The target was a putative thiamine-phosphate diphosphorylase from Clostridia.

Target sequence: MINKMNCNNAAVAGNTGNLANSADVVRNENVVCNANIVCVTNRKLVKAYEENGSFLPFLEKIKAAAKKKPAFIILREKDLQPDDYKELAKKVFEICDGEKLSCVLHYFYREAIELGAKKIHLPLHILEDMTEDEKKCFDVIGVSTHSVEDARRAKELGASYITAGHVFATDCKKGLAPRGLQFLADVCDSVDIDVYAIGGISENNMKQCIGRGAKGVCMMSGFMR

Starting nanobody, numbered sequentially along the chain: EVQLVESGGGLVQPGGSLRLSCAASGFTISDYHMSWVRQAPGKGLEWIGTIFESGSTDYNPSLKSLVTISRDNSKNTLYLQMNSLRAEDTATYYCAAHDPESYFEENYAPDYWGQGTTVTVSS

A model of the two together, with the target as the first chain:
């Protein structure tokens, strides 16, 4: 579905600059590329994993996702035991290194430090509690945020990028209403770091997020199913 | 064992005020997004508002002027203050908790729900 985005030509044409002097200039407006999409893992969405518990089908899904050239991958498997996550992360790093793609670990920052990982994505409250020595182990810190106040705080604490969510949702009966595109715009305006939209993102609505200032979007089921 | 227990419901006159409580055990509420949701008799669920892990709040626009959500982290308790109550505010009121990282999931639902407390607004 998303492995053949149109940005190959449009990004080159849109980024090559001085096009005002050419009668032949063609612009692809509102193009969203895989480089604007962050892959978030969830092994439980991989049917063969769900059926037998083997990580092999999950690792094959990660390899397939990496070949689609997303912006990066967040290895979100927060319900694993720390040692199991650490062993899984080693295998995922091998796959991502082979595809020249960044893998951002998630949640388990102590295990990430032990592995020498340089990129981590965290909930804001965990970042609040980390020491400066722990934070210095990472070159890239991503943070989950849910308000303009969260976004500003995350930047103060050293976030390299943030996620802003949830932008869209299908059902307010779940006890949490969607924040909408105006929320996303407000977050993007409040900080000067990259913002990735999250929550209810699909091929049908991701262009709207880019149009409101997001660097990209996060997707899970488009990669894992 | 995780529990969310609502209290403070009861009979109140129109125009009155009421404060509901939701006592949490088995987890720390400041690590979660905490929401209030209500269900009037014969109706669907209606979201009231959320206090995010950071302490920021968001409200249903139609209820924003009537309600205030707060928490006391030292008591692990969520509150809903309701003012200028009307008969249409008669409902069962529930608290709910979401893991902040559930936003990575496309079809997120609360991790925990309370049993509810009933508010009746009547003369």
């Amino acid at each position: 579905m998303i492995n053949k985005m149109n940005c190959n030509n449009a990004a080159v044409a849109g980024n090559t600059g001085n096009l005002a002097n050419s009668a032949d200039v063609v612009r692809n407006e509102n193009v969203v590329c895989n480089a604007n999409i962050v892959c978030v893992t969830n092994r439980k969405l991989v049917k063969a994993y769900e059926e037998n518990g083997s990580f092999l089908p999950f690792l094959e899904k990660i390899k397939a996702a990496a070949k689609k050239k997303p912006a990066f991958i967040i290895l979100r498997e927060k319900d694993l035991q720390p040692d199991d996550y650490k062993e899984l992360a080693k295998k995922v790093f091998e796959i991502c290194d082979g595809e020249k793609l960044s893998c951002v670990l998630h949640y388990f920052y102590r295990e990430a430090i032990e592995l020498g990982a340089k990129k981590i994505h965290l909930p804001l409250h965990i970042l609040e509690d980390m020491t400066e020595d722990e934070k210095k182990c990472f070159d890239v810190i991503g943070v989950s945020t849910h308000s303009v106040e969260d976004a500003r705080r995350a930047k103060e604490l050293g976030a390299s990028y943030i996620t802003a969510g949830h932008v869209f949702a299908t059902d307010c009966k779940k006890g949490l209403a969607p924040r909408g595109l105006q929320f996303l715009a407000d977050v993007c305006d409040s900080v000067d770091i990259d913002v990735y939209a999250i929550g209810g993102i699909s091929e049908n609505n991701m262009k709207q997020c880019i149009g409101r200032g997001a660097k990209g979007v996060c997707m899970m089921s488009g990669f894992m199913r | 064992e995780v529990q969310l227990v609502e209290s403070g419901g009861g009979l109140v006159q129109p125009g009155g005020s009421l404060r509901l409580s939701c006592a949490a055990s088995g987890f720390t509420i400041s690590d979660y997004h905490m929401s209030w949701v209500r269900q009037a008799p014969g109706k669907g669920l209606e979201w009231i508002g959320t206090i995010f892990e950071s302490g920021s709040t968001d409200y249903n626009p139609s209820l924003k002027s009537l309600v205030t959500i707060s928490r006391d982290n030292s008591k692990n308790t969520l509150y809903l203050q309701m003012n200028s109550l009307r008969a249409e505010d008669t409902a069962t009121y529930y608290c709910a908790a979401h893991d902040p990282e559930s936003y990575f999931e496309e079809n997120y639902a609360p991790d925990y729900w309370g049993q509810g407390t009933t508010v009746t607004v009547s003369s």

All structures were predicted, and every binding outcome was computed from them rather than measured.

The first design was H33S+E53R. The binder's His33, in CDR1, had packed against and hydrogen-bonded to target His146, while its Glu53, in CDR2, had rested on target His125. Basically, the pair pushed predicted binding downward, so the starting nanobody remained the reference, the best design so far. The variant could not be placed reliably on the target, leaving no contacts to explain the decline.

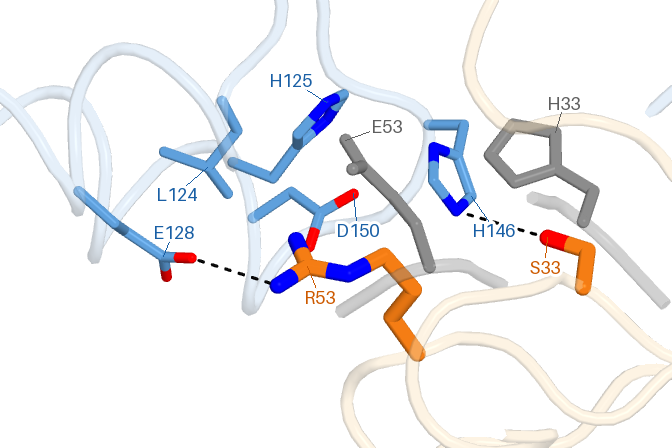
H33S+E53R near target His125, His146 and Asp150, with old side chains gray, new ones orange and target residues blue. Throughout, dashed lines are the polar contacts of just the one model drawn; the text counts only contacts that most of the models share.

Y103F removed the hydroxyl from a CDR3 tyrosine that had touched target His146, Gly165, His166 and Leu176 and hydrogen-bonded to His166. The variant's predicted affinity rose above that of the reference, and Y103F was carried forward. Phe103 gave up that bond but kept the packing, reached target Ile198 and formed a backbone-to-backbone hydrogen bond with target Gly199. The shorter side chain may have let the loop settle more snugly.

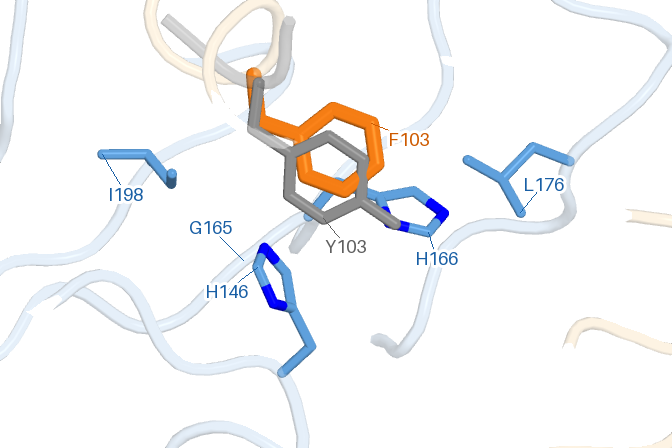
Y103F among target His146, Gly165, His166, Leu176 and Ile198.

H98F changed a CDR3 histidine that lay against target Leu176. With H98F in place, modelled binding was stronger than for the reference, and the mutation was kept. Phe98 covered target Gly175 as well as Leu176, and a nonpolar ring plausibly suited this glycine and leucine surface better than a polar imidazole.

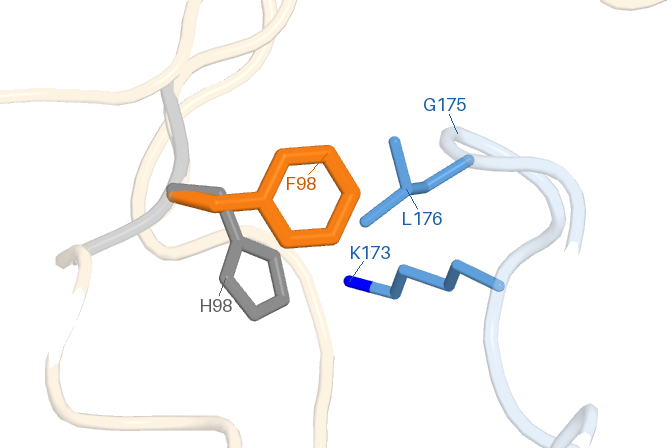
H98F beside target Lys173, Gly175 and Leu176.

F98S+F103Y altered both new phenylalanines. Phe98 had covered target Gly175 and Leu176, while Phe103 had met target His146, His166, Leu176, Ile198 and Gly199. Together the mutations drove predicted binding far downward. Ser98 found no lasting contact, Tyr103 lost target Leu176, Ile198 and Gly199, and binder Tyr108 lost its bond to the backbone of target Phe168. Reduced nonpolar packing was a likely cause, though the mutations' shares could not be separated.

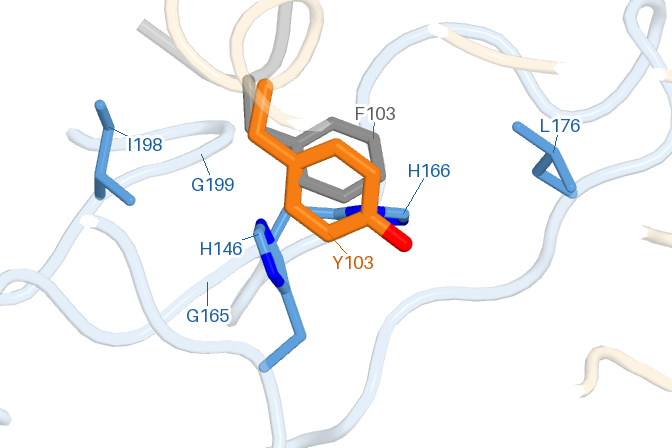
F103Y with target His146, Gly165, His166, Leu176, Ile198 and Gly199.

S35D replaced a CDR1 serine that hydrogen-bonded to the backbone of target Gly175. The variant's computed affinity sank below that of the reference. Asp35 only grazed target Gly175 and Leu176, and the bond was gone. A small neutral hydroxyl probably fitted here better than a carboxylate, which cannot donate a hydrogen bond and is costly to shield from water.

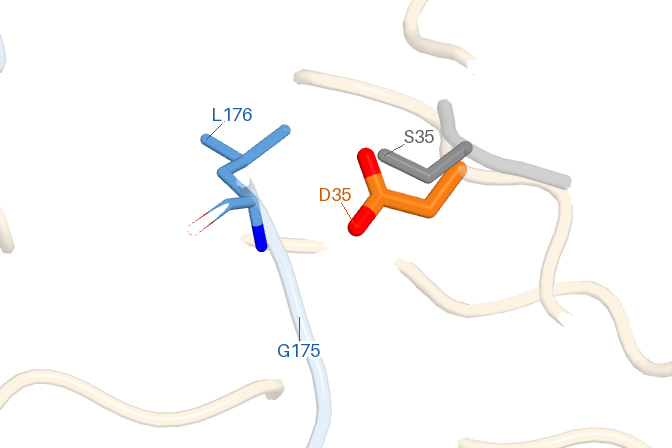
S35D next to target Gly175 and Leu176.

P100A+S102V changed two lightly engaged CDR3 residues: Pro100 had brushed target His146, and Ser102 target Arg76. With both in place, predicted binding was stronger, and this design became the reference. Ala100 still only brushed His146, while Val102 grazed target Leu176. Elsewhere, binder Glu53 gained a bond to the backbone of target His125 and binder Ser54 reached target Leu124, although binder His33 lost its bond to His146. Contacts at the mutated sites did not explain the gain; one or both mutations may have changed how the loop sat.

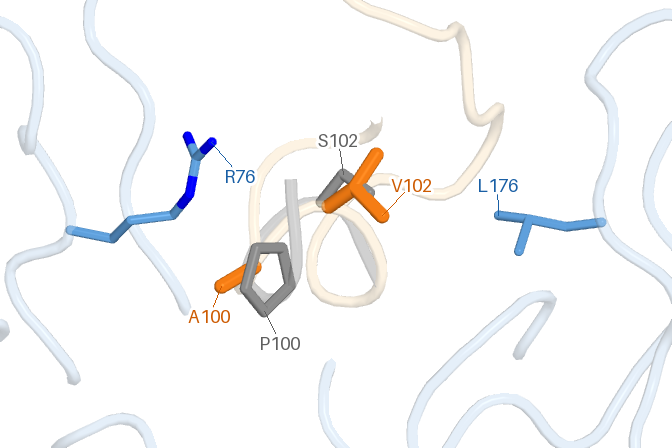
P100A+S102V with target Arg76 and Leu176.

F52L exchanged a CDR2 ring that lay against target His146, His166 and Arg179. Basically, it sent modelled binding steeply downward. Leu52 retained only His146, and the binder's Glu53, Ser54 and Asp58 lost contacts with target His125, Leu124 and Arg179, respectively. A broad, flat ring seemed able to span the histidines and arginine, and so position CDR2, in a way that branched leucine could not.

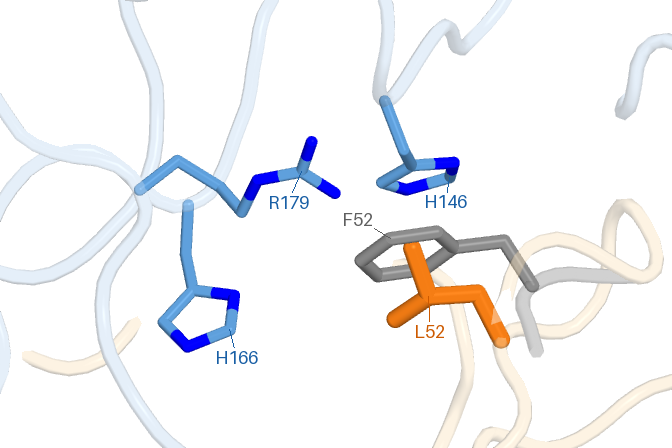
F52L facing target His146, His166 and Arg179.

E105L replaced a CDR3 glutamate that formed a salt bridge with target Arg76 and leaned on target Met220. The variant's predicted affinity fell below that of the reference. Leu105 still touched Met220 but could not pair with the arginine, suggesting that packing alone did not make up for the charge.

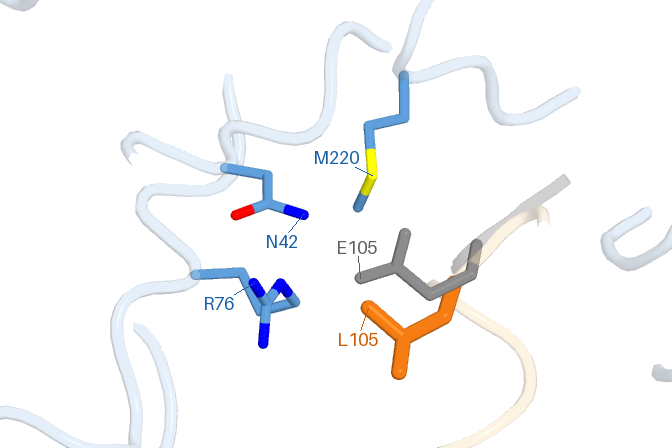
E105L near target Asn42, Arg76 and Met220.

F103Y was then made alone. Phe103 had been nestled among target His146, Gly165, His166, Leu176 and Ile198, with its backbone bonded to target Gly199. With tyrosine restored, computed binding was weaker than for the reference. Tyr103 kept only Ile198, and neighbouring binder Phe104 lost target Cys218. This agreed with the earlier Y103F design, again suggesting that the extra hydroxyl disturbed the loop's seating.

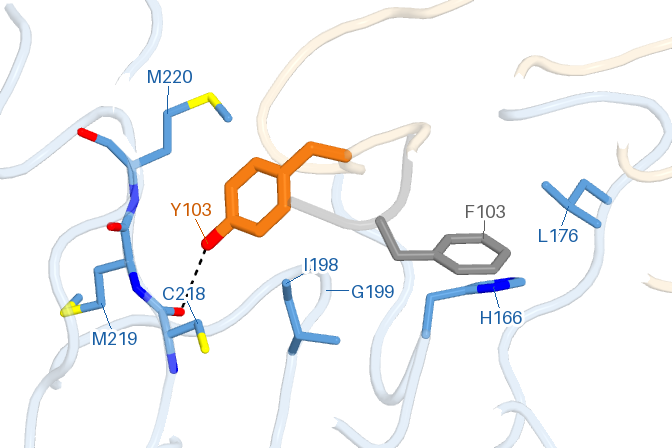
F103Y among target His166, Leu176, Ile198, Gly199 and Cys218.

D58V+E105Y replaced two binder acids. Asp58, in CDR2, had formed a salt bridge with target Arg179, as Glu105 had with target Arg76. The pair pushed predicted binding sharply downward. Val58 still touched Arg179, and Tyr105 spread across target Val40, Arg76, Ile198 and Met220, but both bridges were gone. Wider packing apparently could not replace charge pairing, although the role of Asp58 was not isolated.

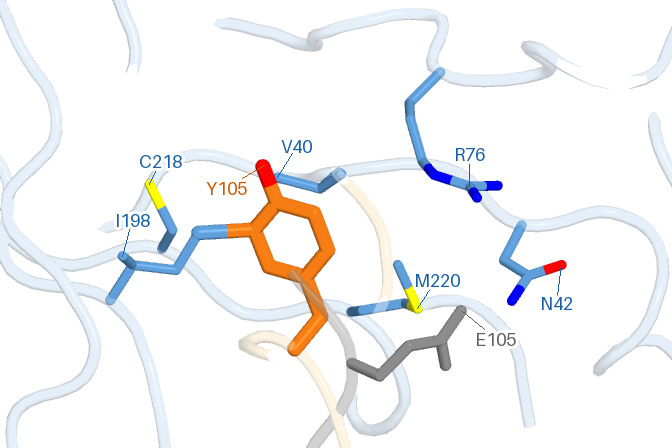
E105Y with target Val40, Arg76, Ile198 and Met220.

E101D+F103D shortened one CDR3 acid and introduced another. Glu101 had hydrogen-bonded to target His106 and Ser144, and Phe103 had filled the site around target His166, Leu176 and Ile198. The variant's expected affinity stayed about level with that of the reference, which was retained. Asp101 kept a bond to His106, touched target Lys78 and formed a salt bridge with target Arg76. Asp103 hydrogen-bonded to target His146 and lay against Gly165, His166 and Ile198, while binder Glu106 gained a bridge to target Arg225. New polar interactions may have offset the lost ones, so a ring at 103 was not indispensable in this combination.

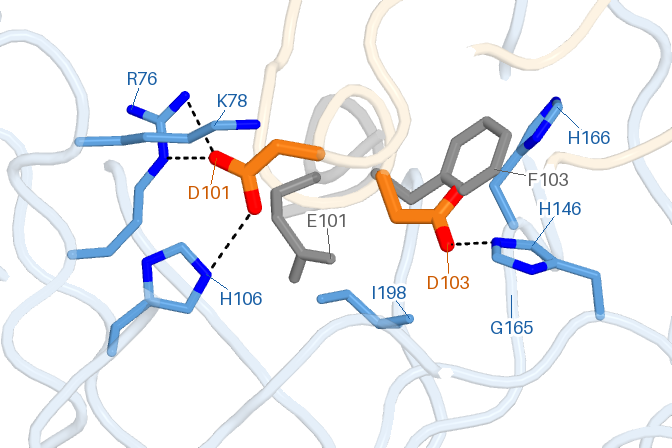
E101D+F103D among target Arg76, Lys78, His106, His146, His166 and Ile198.

E101N+Y108S changed the same glutamate, the partner of target His106 and Ser144, along with a CDR3 tyrosine. Tyr108 had contacted target His166, Thr170, Leu176 and Gly199 and bonded to the backbone of Gly200. With these mutations in place, modelled binding was far weaker than for the reference. Asn101 merely skimmed target Arg76, and Ser108 target Lys174. The binder's Asp99 and Glu105 also lost their salt bridges to target Lys78 and Arg76, suggesting that removing a charge and a ring together loosened much of CDR3.

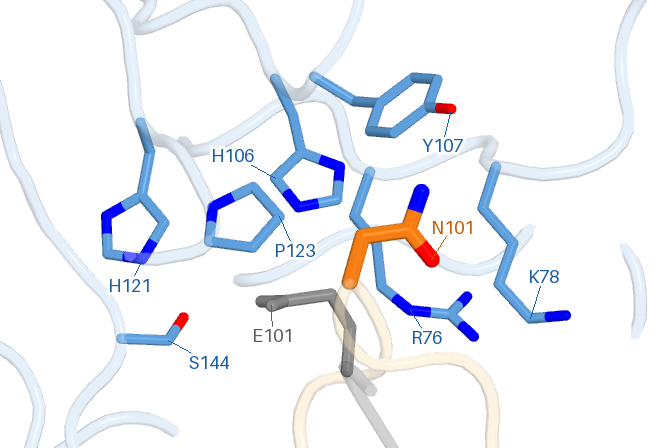
E101N near target Arg76, Lys78, His106 and Ser144.

D58P+F104H altered the binder's partner for target Arg179 and a CDR3 ring surrounded by target Val40, Ile74, Arg76, His121, Ile198 and Cys218. Basically, the combination drove predicted binding far downward. Pro58 scarcely reached Arg179, His104 made only glancing contact with target Thr170, Gly199 and Gly200, and binder Phe103 lost much of its packing. Histidine may have suited the largely nonpolar pocket poorly, but the missing salt bridge or proline's rigidity could also have contributed.

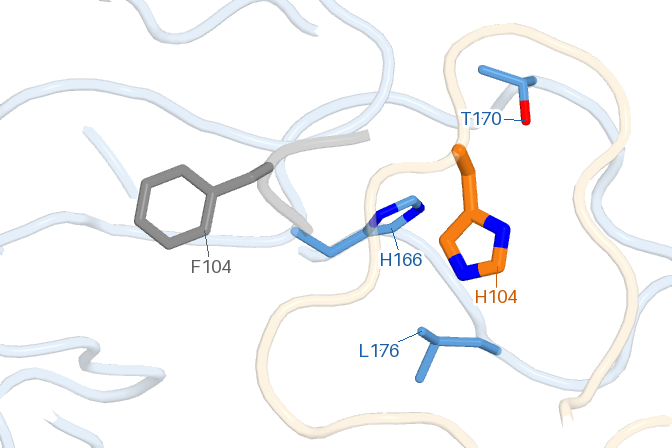
F104H near target His166, Thr170 and Leu176, with the old binder laid onto the new pose.

F52L+F103P replaced two binder rings that both touched target His146 and His166. Phe52 also met target Arg179, and the backbone of Phe103 bonded to target Gly199. The variant's computed affinity sank far below that of the reference, and no trustworthy bound arrangement emerged. F52L had already been very costly alone, so the effect of proline, which restricts the backbone and lacks an amide hydrogen, remained unknown.

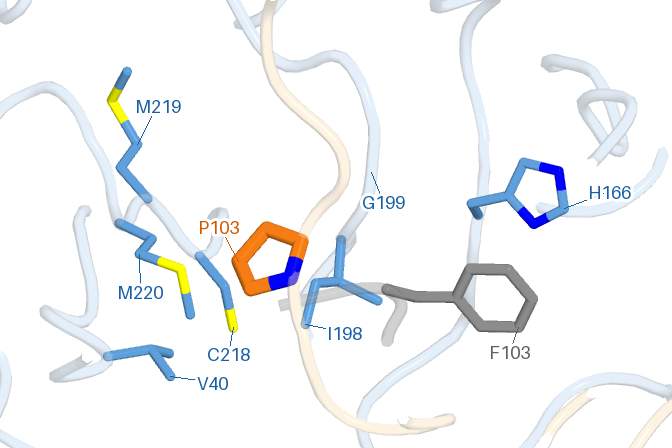
F103P with target Val40, His166, Ile198, Gly199 and Cys218.

E106Y changed a CDR3 glutamate that hydrogen-bonded to target Ser221. With E106Y in place, predicted binding was weaker than for the reference. Tyr106 rested on target Gly200 instead, and binder Glu53 lost its packing against target His125. The ring's new contact was probably a poor trade for the hydrogen bond.

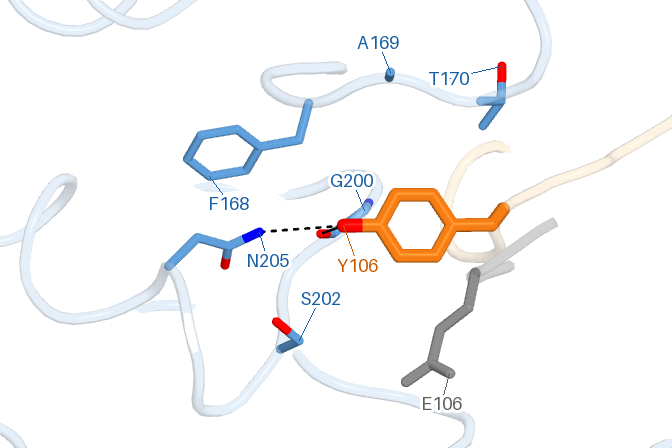
E106Y near target Phe168, Thr170 and Gly200, with the old binder superimposed on the new pose.

E106P put proline in place of that same partner of target Ser221. It pushed modelled binding steeply downward. Pro106 held no consistent contact, and binder Tyr108 came away from target Thr170. Both substitutions at 106 had removed the hydrogen bond, so the larger decline here may have reflected an added distortion of the loop.

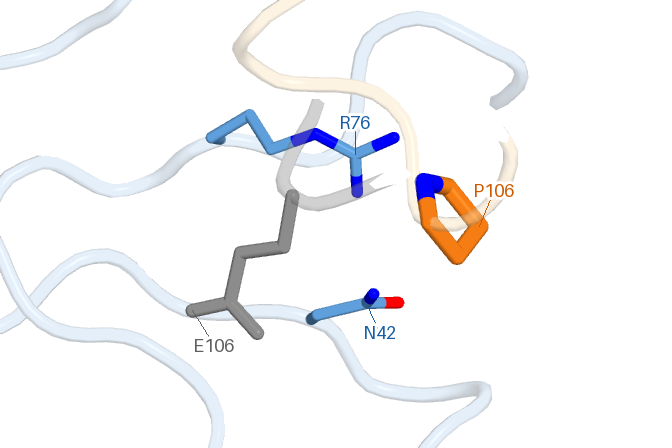
E106P with target Asn42 and Arg76, the old binder overlaid on the new pose.

S35A+F52V trimmed the binder serine that bonded to target Gly175 and the ring that spanned target His146, His166 and Arg179. The variant's predicted affinity dropped far below that of the reference. Its position on the target was too uncertain for contacts to be read. The outcome was consistent with the earlier losses at both sites, but could not be assigned to either mutation.

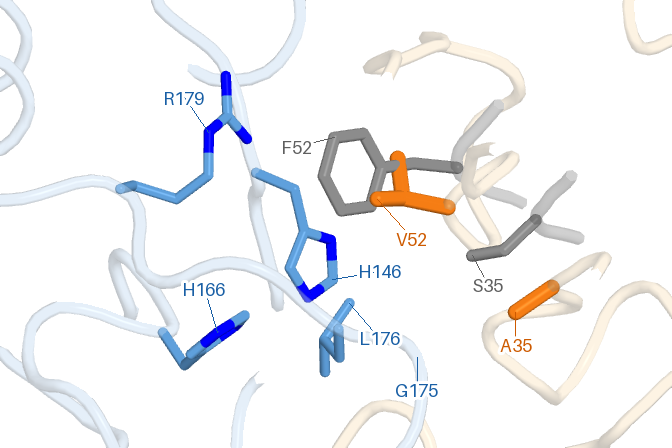
S35A+F52V with target His146, His166, Gly175, Leu176 and Arg179.

The best design overall carried H98F+P100A+S102V+Y103F, all in CDR3. It was predicted to bind far better than the starting nanobody, with a confidently modelled interface.

Final sequence: EVQLVESGGGLVQPGGSLRLSCAASGFTISDYHMSWVRQAPGKGLEWIGTIFESGSTDYNPSLKSLVTISRDNSKNTLYLQMNSLRAEDTATYYCAAFDAEVFFEENYAPDYWGQGTTVTVSS

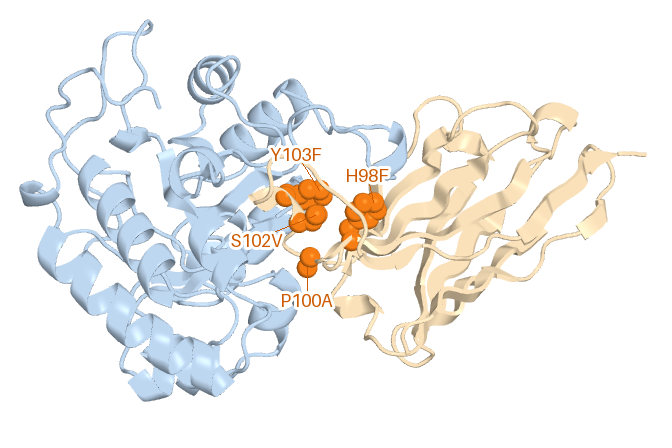
The whole final complex, with the target pale blue, the binder pale orange and side chains that differ from the start as orange spheres.

The predictions favored a binder whose CDR3 combined aromatic packing with well-placed acids. Phenylalanine was preferred at 98, over target Gly175 and Leu176, and at 103, among target His146, His166 and Ile198, although aspartate at 103 was tolerated alongside E101D. Ala100 and Val102 helped as a pair. Glutamate was favored at 105 for target Arg76 and at 106 for target Ser221. Outside CDR3, the predictions favored Phe52 across target His146, His166 and Arg179, and the small, neutral Ser35 against the backbone of target Gly175.

Support for the binder's Phe104 in the nonpolar pocket, Tyr108 beside target Thr170, an acid at 101 facing target His106 and Asp58 opposite target Arg179 came from their contacts and from paired mutations, so it was less certain. The changes to avoid, by these predictions, were an aliphatic residue at 52, tyrosine at 103, aspartate at 35, proline or tyrosine at 106, and any trade of the arginine salt bridges for packing alone.